Biochemist: The target is a tail assembly chaperone from Streptomycetaceae.

Target sequence: MATRTFALNTEPHVADIGGTKLEFQPEVFGDEFMDAYVELREAQKAKGVDMDNLVDADPADVRRTVRALRLFLARQMLEDSAELILRLNVVKDGKTLETFRDLDDAEEYAAQHQGARVVDAFRLPTRVIVELLEWVVELFGGGSRPTTSSVASSTPSRQAGKRGTGVSPSRASTPTRGR

Starting minibinder: HRAYTPNLPPRNRRIERRLFRRYRRDVRQYRREIRRVRRMLRRSQRLLAAAEPGSDAAKKYQDQIAYLRLVIALLKFNVFMAGYTLDAAVDALE

The two are predicted to dock like this:
């Protein structure tokens, strides 16, 4: 008979973005993670990726794509962080007219005010959104993971680990990189 | 006597093979799209490097680059989720 102890996290995982802390649930279980992914996939399925027209894409379609990713991330967060990442401002002439959580409501309101537009209240560069998504998958996407060469080819940890660590003579100086 | 893990019934093996075929098809499609989007991303990066800083063209290419990176992230995430979904479905058969 064998016993194996599996520890569960009790503390939030924290992403510190420019001094703002986003807190993620200590654990997200597989069915909850899959439910969040299903919602992301449903947001994608009616839009398809149009490679020939990406530069001329309708701004509403771009906003919906970004919104779907923010919704996915928010499903993995604690409530206060989820509200922050989902908050939308309708702005006109540099002033916020109203705040919303629902993109359709925000767009409907903006349409009633000439020159108004919907913006995320918590601004995130696309690069940061990509990095958060990858991190969330590492935190909650356990089990079989797709092979990704981007971690191996671009990670600074190989340089930070020095040759003696990451390239240790017994293993990592393998010529198989070239072969 | 240790509990024997039973062989999957023939129906479950047929379901498992169908799940792997769907997985391979989906991943192949996503990887083709990733390669296509990466070529567009490189082109947009070159066009940005050639554009006058602060120009309307530079702003357009910056926006395109940000969106193309988002599309790549979505496609990579779909590849990961195809594997995750396969593993969960196969575990449920056992």
């Amino acid at each position: 008979m064998a016993t194996r102890t599996f520890a569960l996290n009790t503390e939030p995982h924290v992403a510190d973005i420019g001094g703002t802390k986003l807190e993620f649930q200590p654990e997200v279980f597989g069915d909850e993670f899959m439910d969040a992914y299903v919602e992301l996939r449903e947001a994608q399925k009616a839009k398809g990726v149009d490679m020939d027209n990406l530069v001329d894409a309708d701004p509403a379609d771009v906003r919906r794509t970004v919104r779907a990713l923010r919704l996915f991330l928010a499903r993995q967060m604690l409530e206060d962080s989820a509200e922050l990442i989902l908050r939308l401002n309708v702005v006109k002439d540099g002033k916020t007219l109203e705040t919303f959580r629902d993109l359709d409501d925000a767009e409907e309101y903006a349409a009633q005010h000439q020159g108004a537009r919907v913006v995320d209240a918590f601004r995130l560069p696309t690069r940061v959104i990509v990095e958060l998504l990858e991190w969330v998958v590492e935190l909650f996407g356990g089990g079989s993971r797709p092979t990704t060469s981007s971690v191996a080819s671009s990670t600074p940890s190989r340089q930070a680990g020095k040759r003696g660590t990451g390239v240790s003579p017994s293993r990592a100086s393998t010529p198989t990189r070239g072969r | 006597h240790r509990a024997y893990t039973p062989n999957l019934p023939p129906r479950n093996r047929r379901i498992e093979r169908r799940l792997f075929r769907r997985y391979r098809r989906d991943v192949r499609q996503y990887r083709r799209e990733i390669r296509r989007v990466r070529r567009m991303l490189r082109r947009s990066q070159r066009l940005l490097a050639a554009a006058e800083p602060g120009s309307d063209a530079a702003k357009k290419y910056q926006d395109q680059i940000a969106y193309l990176r988002l599309v790549i992230a979505l496609l990579k995430f779909n590849v990961f989720m195809a594997g995750y979904t396969l593993d969960a479905a196969v575990d449920a058969l056992e």

Structural biologist: The structures and outcomes here are all predictions, with no binding measurements behind them.

Biochemist: What does replacing binder Leu70 with His, in helix 2, do?

Structural biologist: Leu70 to His is predicted to be harmless, though the variant cannot be placed reliably. Leucine rests against target Val66, Leu69 and Thr126; whether histidine does is unknown. Leucine stays.

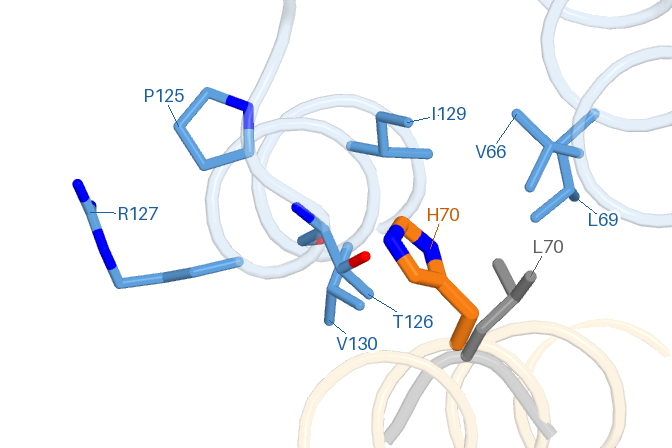
Leu70 to His, with the old side chain gray, the new one orange, and target residues including Val66, Leu69 and Thr126 blue. Dashes in these pictures mark polar contacts in a single prediction; the discussion ignores those that don't recur across predictions.

Biochemist: And Arg31 to Glu in binder helix 1, with Lys60 to Tyr in helix 2?

Structural biologist: Together they are predicted to be harmless, and neither is kept. The binder shifts, but neither position holds a lasting target contact before or after.

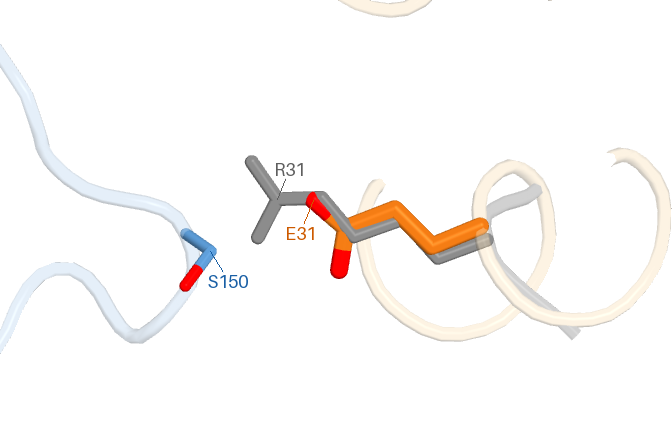
Arg31 to Glu, with target Ser150.

Biochemist: What about Phe77 to Lys, in helix 2?

Structural biologist: That is predicted to be harmful. The phenylalanine sits among target Tyr37, Leu40, Phe72, Leu133 and Val137, a hydrophobic pocket that probably accepts a charge poorly. The lysine variant's placement is uncertain.

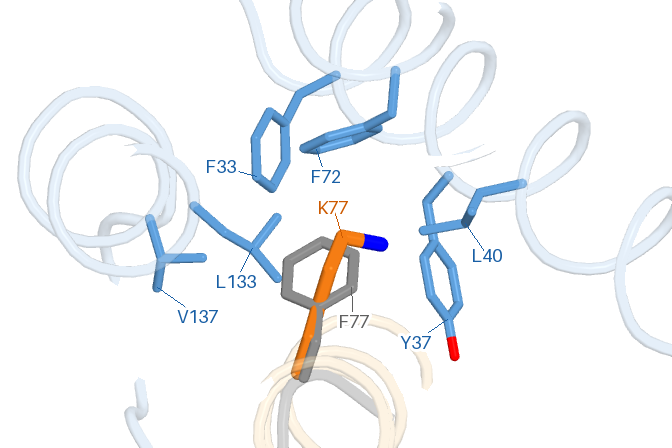
Phe77 to Lys, with target Tyr37, Leu40, Phe72, Leu133 and Val137.

Biochemist: And Lys60 to Tyr alone?

Structural biologist: It is predicted to be harmless, and is not adopted. Neither side chain engages the target steadily, although the binder moves and its Ala73 leaves target Val130.

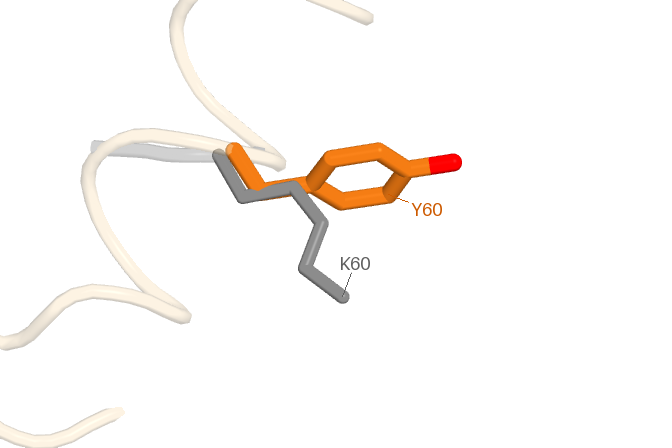
Lys60 to Tyr, with no target residue close enough to show.

Biochemist: How does Asp63 to Thr, in helix 2, fare?

Structural biologist: This replacement is predicted to be very helpful and enters the working design. Aspartate has no stable partner, whereas threonine lies against target Asp58 and Pro59. The binder resettles, gaining hydrogen bonds to the target backbone: from Arg36 to target Met51, and from Gln64 to target Leu54 and Ala57. Removing a negative charge beside target Asp58 may relieve repulsion.

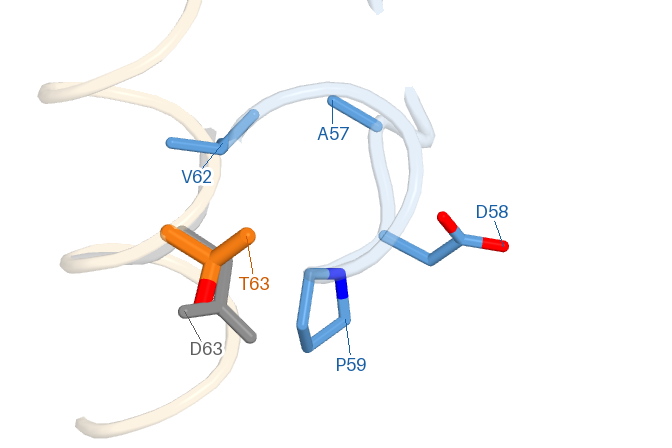
Asp63 to Thr, with target Ala57, Asp58, Pro59 and Val62.

Biochemist: What about Thr85 to Met, farther along that helix?

Structural biologist: It is predicted to be very harmful, so threonine stays. Threonine only grazes target Met34, and methionine makes fuller contact. However, binder Gln64 loses its backbone hydrogen bonds and binder Phe77 loses target Phe33. The longer side chain may push the helix out of position.

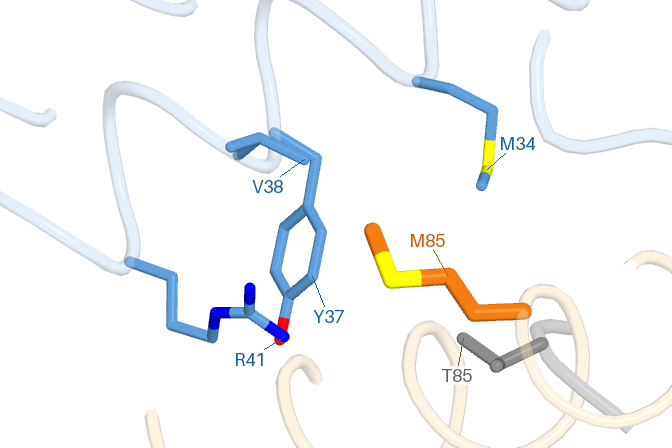
Thr85 to Met, with target Met34, Tyr37, Val38 and Arg41.

Biochemist: And Leu74 to Phe with Phe77 to His, both in helix 2?

Structural biologist: The pair is predicted to be very harmful. Binder Leu74 normally meets target Leu40, Gln44 and Leu69, beside the pocket holding binder Phe77. Crowding at 74 or polarity at 77 could be responsible, but the variant has no dependable placement, and the effects cannot be separated.

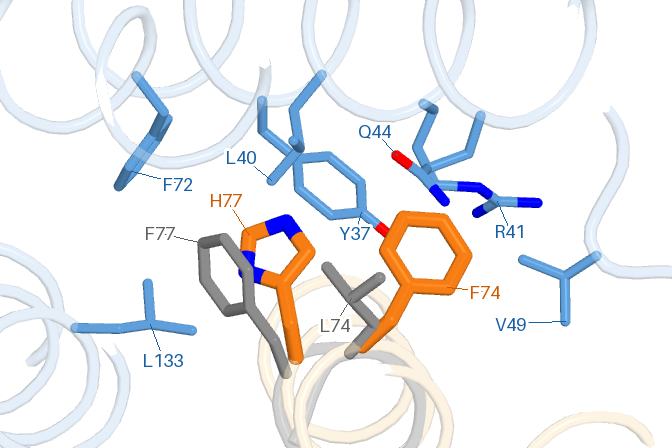
Leu74 to Phe and Phe77 to His, with target Tyr37, Leu40, Gln44 and Phe72.

Biochemist: What comes of Met40 to Leu in binder helix 1, with Leu68 to Phe in helix 2?

Structural biologist: This round is predicted to be helpful, and both replacements join the working design. Both positions keep touching target Leu54, while contact with target Val55 passes from position 40 to the new ring. Binder Tyr30 gains a hydrogen bond to target Arg41, though binder Gln64 loses those to target Leu54 and Ala57. The pair may fit this hydrophobic patch better, but neither earns the credit alone.

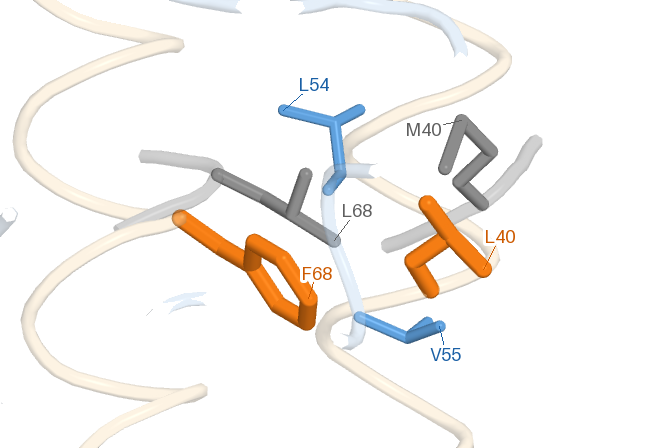
Met40 to Leu and Leu68 to Phe, with target Leu54 and Val55.

Biochemist: And Glu94 to Met, at the binder's C-terminus?

Structural biologist: It is predicted to be harmless, and is not kept. A salt bridge to target Arg158 disappears and methionine finds no steady partner, suggesting that this terminal charge pair contributes little.

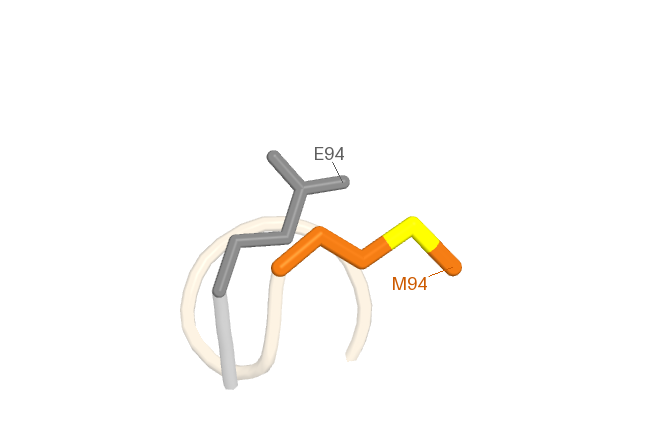
Glu94 to Met, with no target residue near enough to draw.

Biochemist: What about Asn7 to Tyr, in the binder's opening loop?

Structural biologist: Asparagine stays, since the change is predicted to be harmless but brings no gain. Neither residue makes lasting contact with the target.

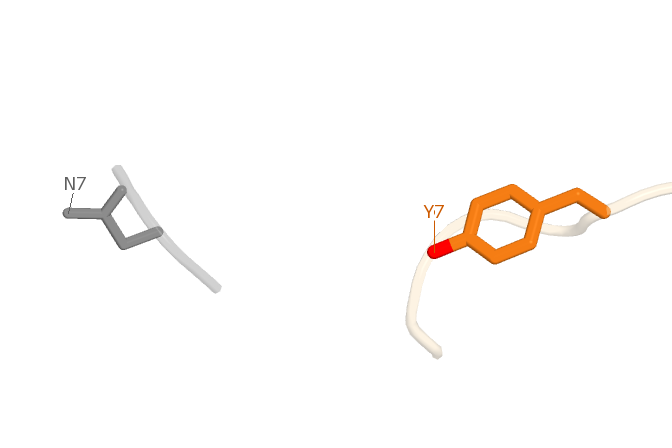
Asn7 to Tyr, with no target residue within drawing range.

Biochemist: How does Tyr30 to Lys, in helix 1, turn out?

Structural biologist: That one is predicted to be very harmful. The hydrogen bond to target Arg41 goes, and binder Asn78 also loses touch with that arginine, although binder Phe80 picks up target Arg145. Lysine has no stable contact, and its positive charge may repel Arg41.

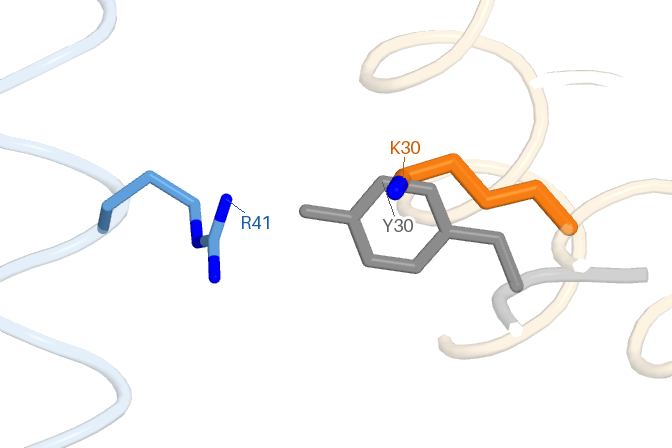
Tyr30 to Lys, with target Arg41.

Biochemist: And Phe68 to Tyr with Ala73 to Gln, in helix 2?

Structural biologist: The combination is predicted to be very harmful. Tyrosine keeps target Leu54 but loses Val55, while glutamine touches target Val130 as alanine does. Binder Phe77 also slips away from target Phe33. The added hydroxyl, the extra bulk at 73, or both may disturb the hydrophobic fit.

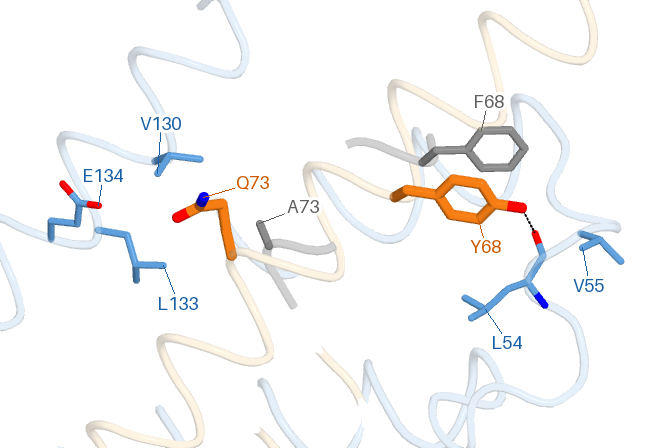
Phe68 to Tyr and Ala73 to Gln, with target Leu54, Val55 and Val130.

Biochemist: What does Asn78 to Asp, in helix 2, do?

Structural biologist: It is predicted to be helpful, and the working design takes it. Like asparagine, aspartate hydrogen-bonds to target Tyr37 and lies against target Arg41, but it adds a salt bridge to that arginine. The gain probably comes from complementary charge in nearly the same shape.

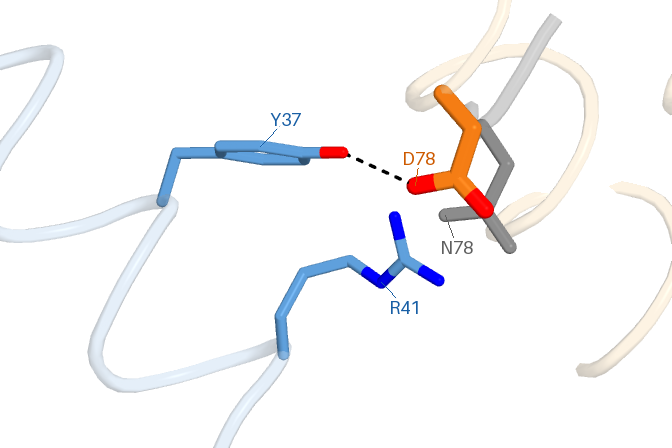
Asn78 to Asp, with target Tyr37 and Arg41.

Biochemist: And Val37 to Gln, in binder helix 1?

Structural biologist: The replacement is predicted to be harmful. Valine lightly brushes target Met51 and Leu54, and glutamine adds only a faint touch on target Val49. Meanwhile, binder Glu33 and Arg36 lose their hold on Met51, and binder Leu40 leaves Leu54. A longer, polar side chain may unsettle these neighbors.

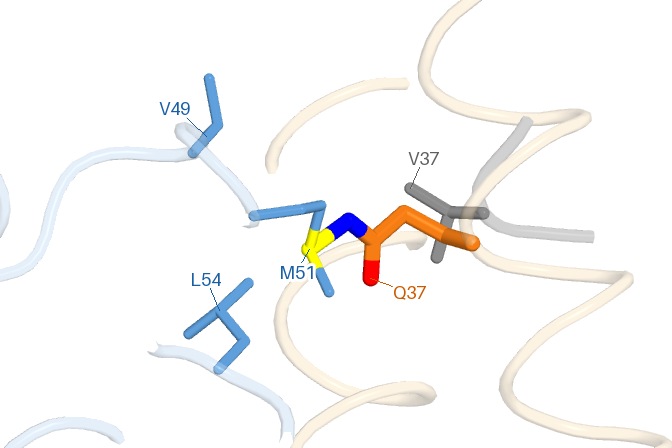
Val37 to Gln, with target Val49, Met51 and Leu54.

Biochemist: What about Glu33 to Asp in binder helix 1, with Tyr84 to Trp in helix 2?

Structural biologist: They are predicted to be harmless together, and neither is adopted. Aspartate preserves the contact with target Met51. Tryptophan keeps target Gly141, trading a hydrogen bond to the target's Gly30 backbone and contact with its Met34 for packing against its Gly30 and Phe33. These exchanges may roughly cancel.

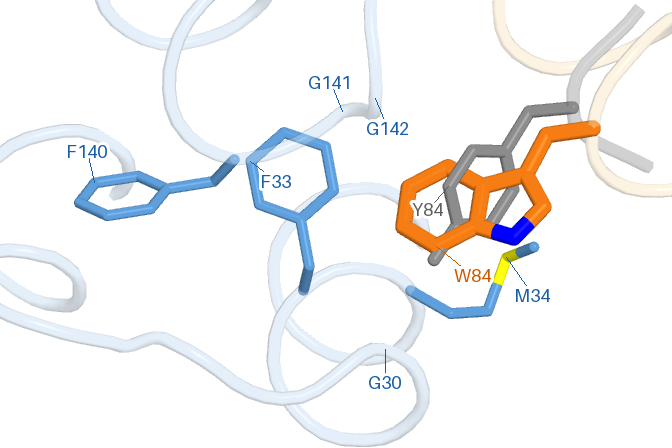
Tyr84 to Trp, with target Gly30, Phe33, Met34 and Gly141.

Biochemist: Which design is best overall?

Structural biologist: The one carrying Met40 to Leu, Asp63 to Thr, Leu68 to Phe and Asn78 to Asp. It is predicted to be far better than the start, with a confidently modelled interface.

Its sequence: HRAYTPNLPPRNRRIERRLFRRYRRDVRQYRREIRRVRRLLRRSQRLLAAAEPGSDAAKKYQTQIAYFRLVIALLKFDVFMAGYTLDAAVDALE

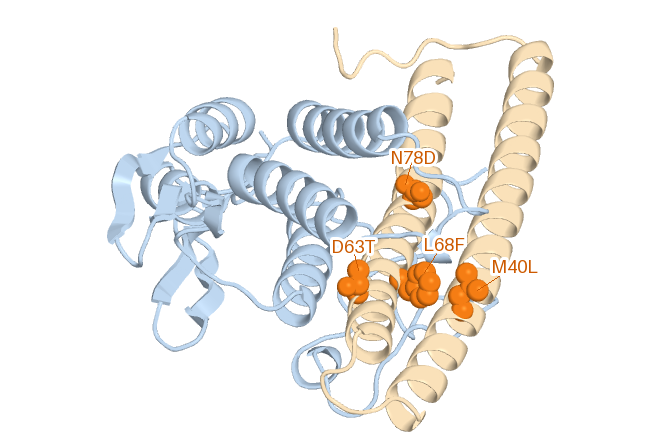
The final complex, with the target pale blue, the binder pale orange and side chains that differ from the start as orange spheres.

Biochemist: So what does this target want from a binder?

Structural biologist: The predictions favor a largely hydrophobic face on binder helix 2. Phe77 fills the target's pocket, flanked by binder Leu70, Ala73, Leu74, Phe80, Met81 and an aromatic residue at 84. Binder Leu40, Tyr67 and Phe68 cover the patch around target Leu54. At the polar edges, the predictions favor neutral threonine at 63 beside target Asp58, and aspartate at 78 facing target Arg41. Tyrosine is preferred to lysine at 30, although its hydrogen bond is not among the final contacts.

They disfavor lysine at binder position 77, methionine at 85 and glutamine at 37, along with the pairs Phe74 with His77 and Tyr68 with Gln73. A larger side chain can gain a local contact while costing others elsewhere, and replacements that stay clear of the target are expected to change little.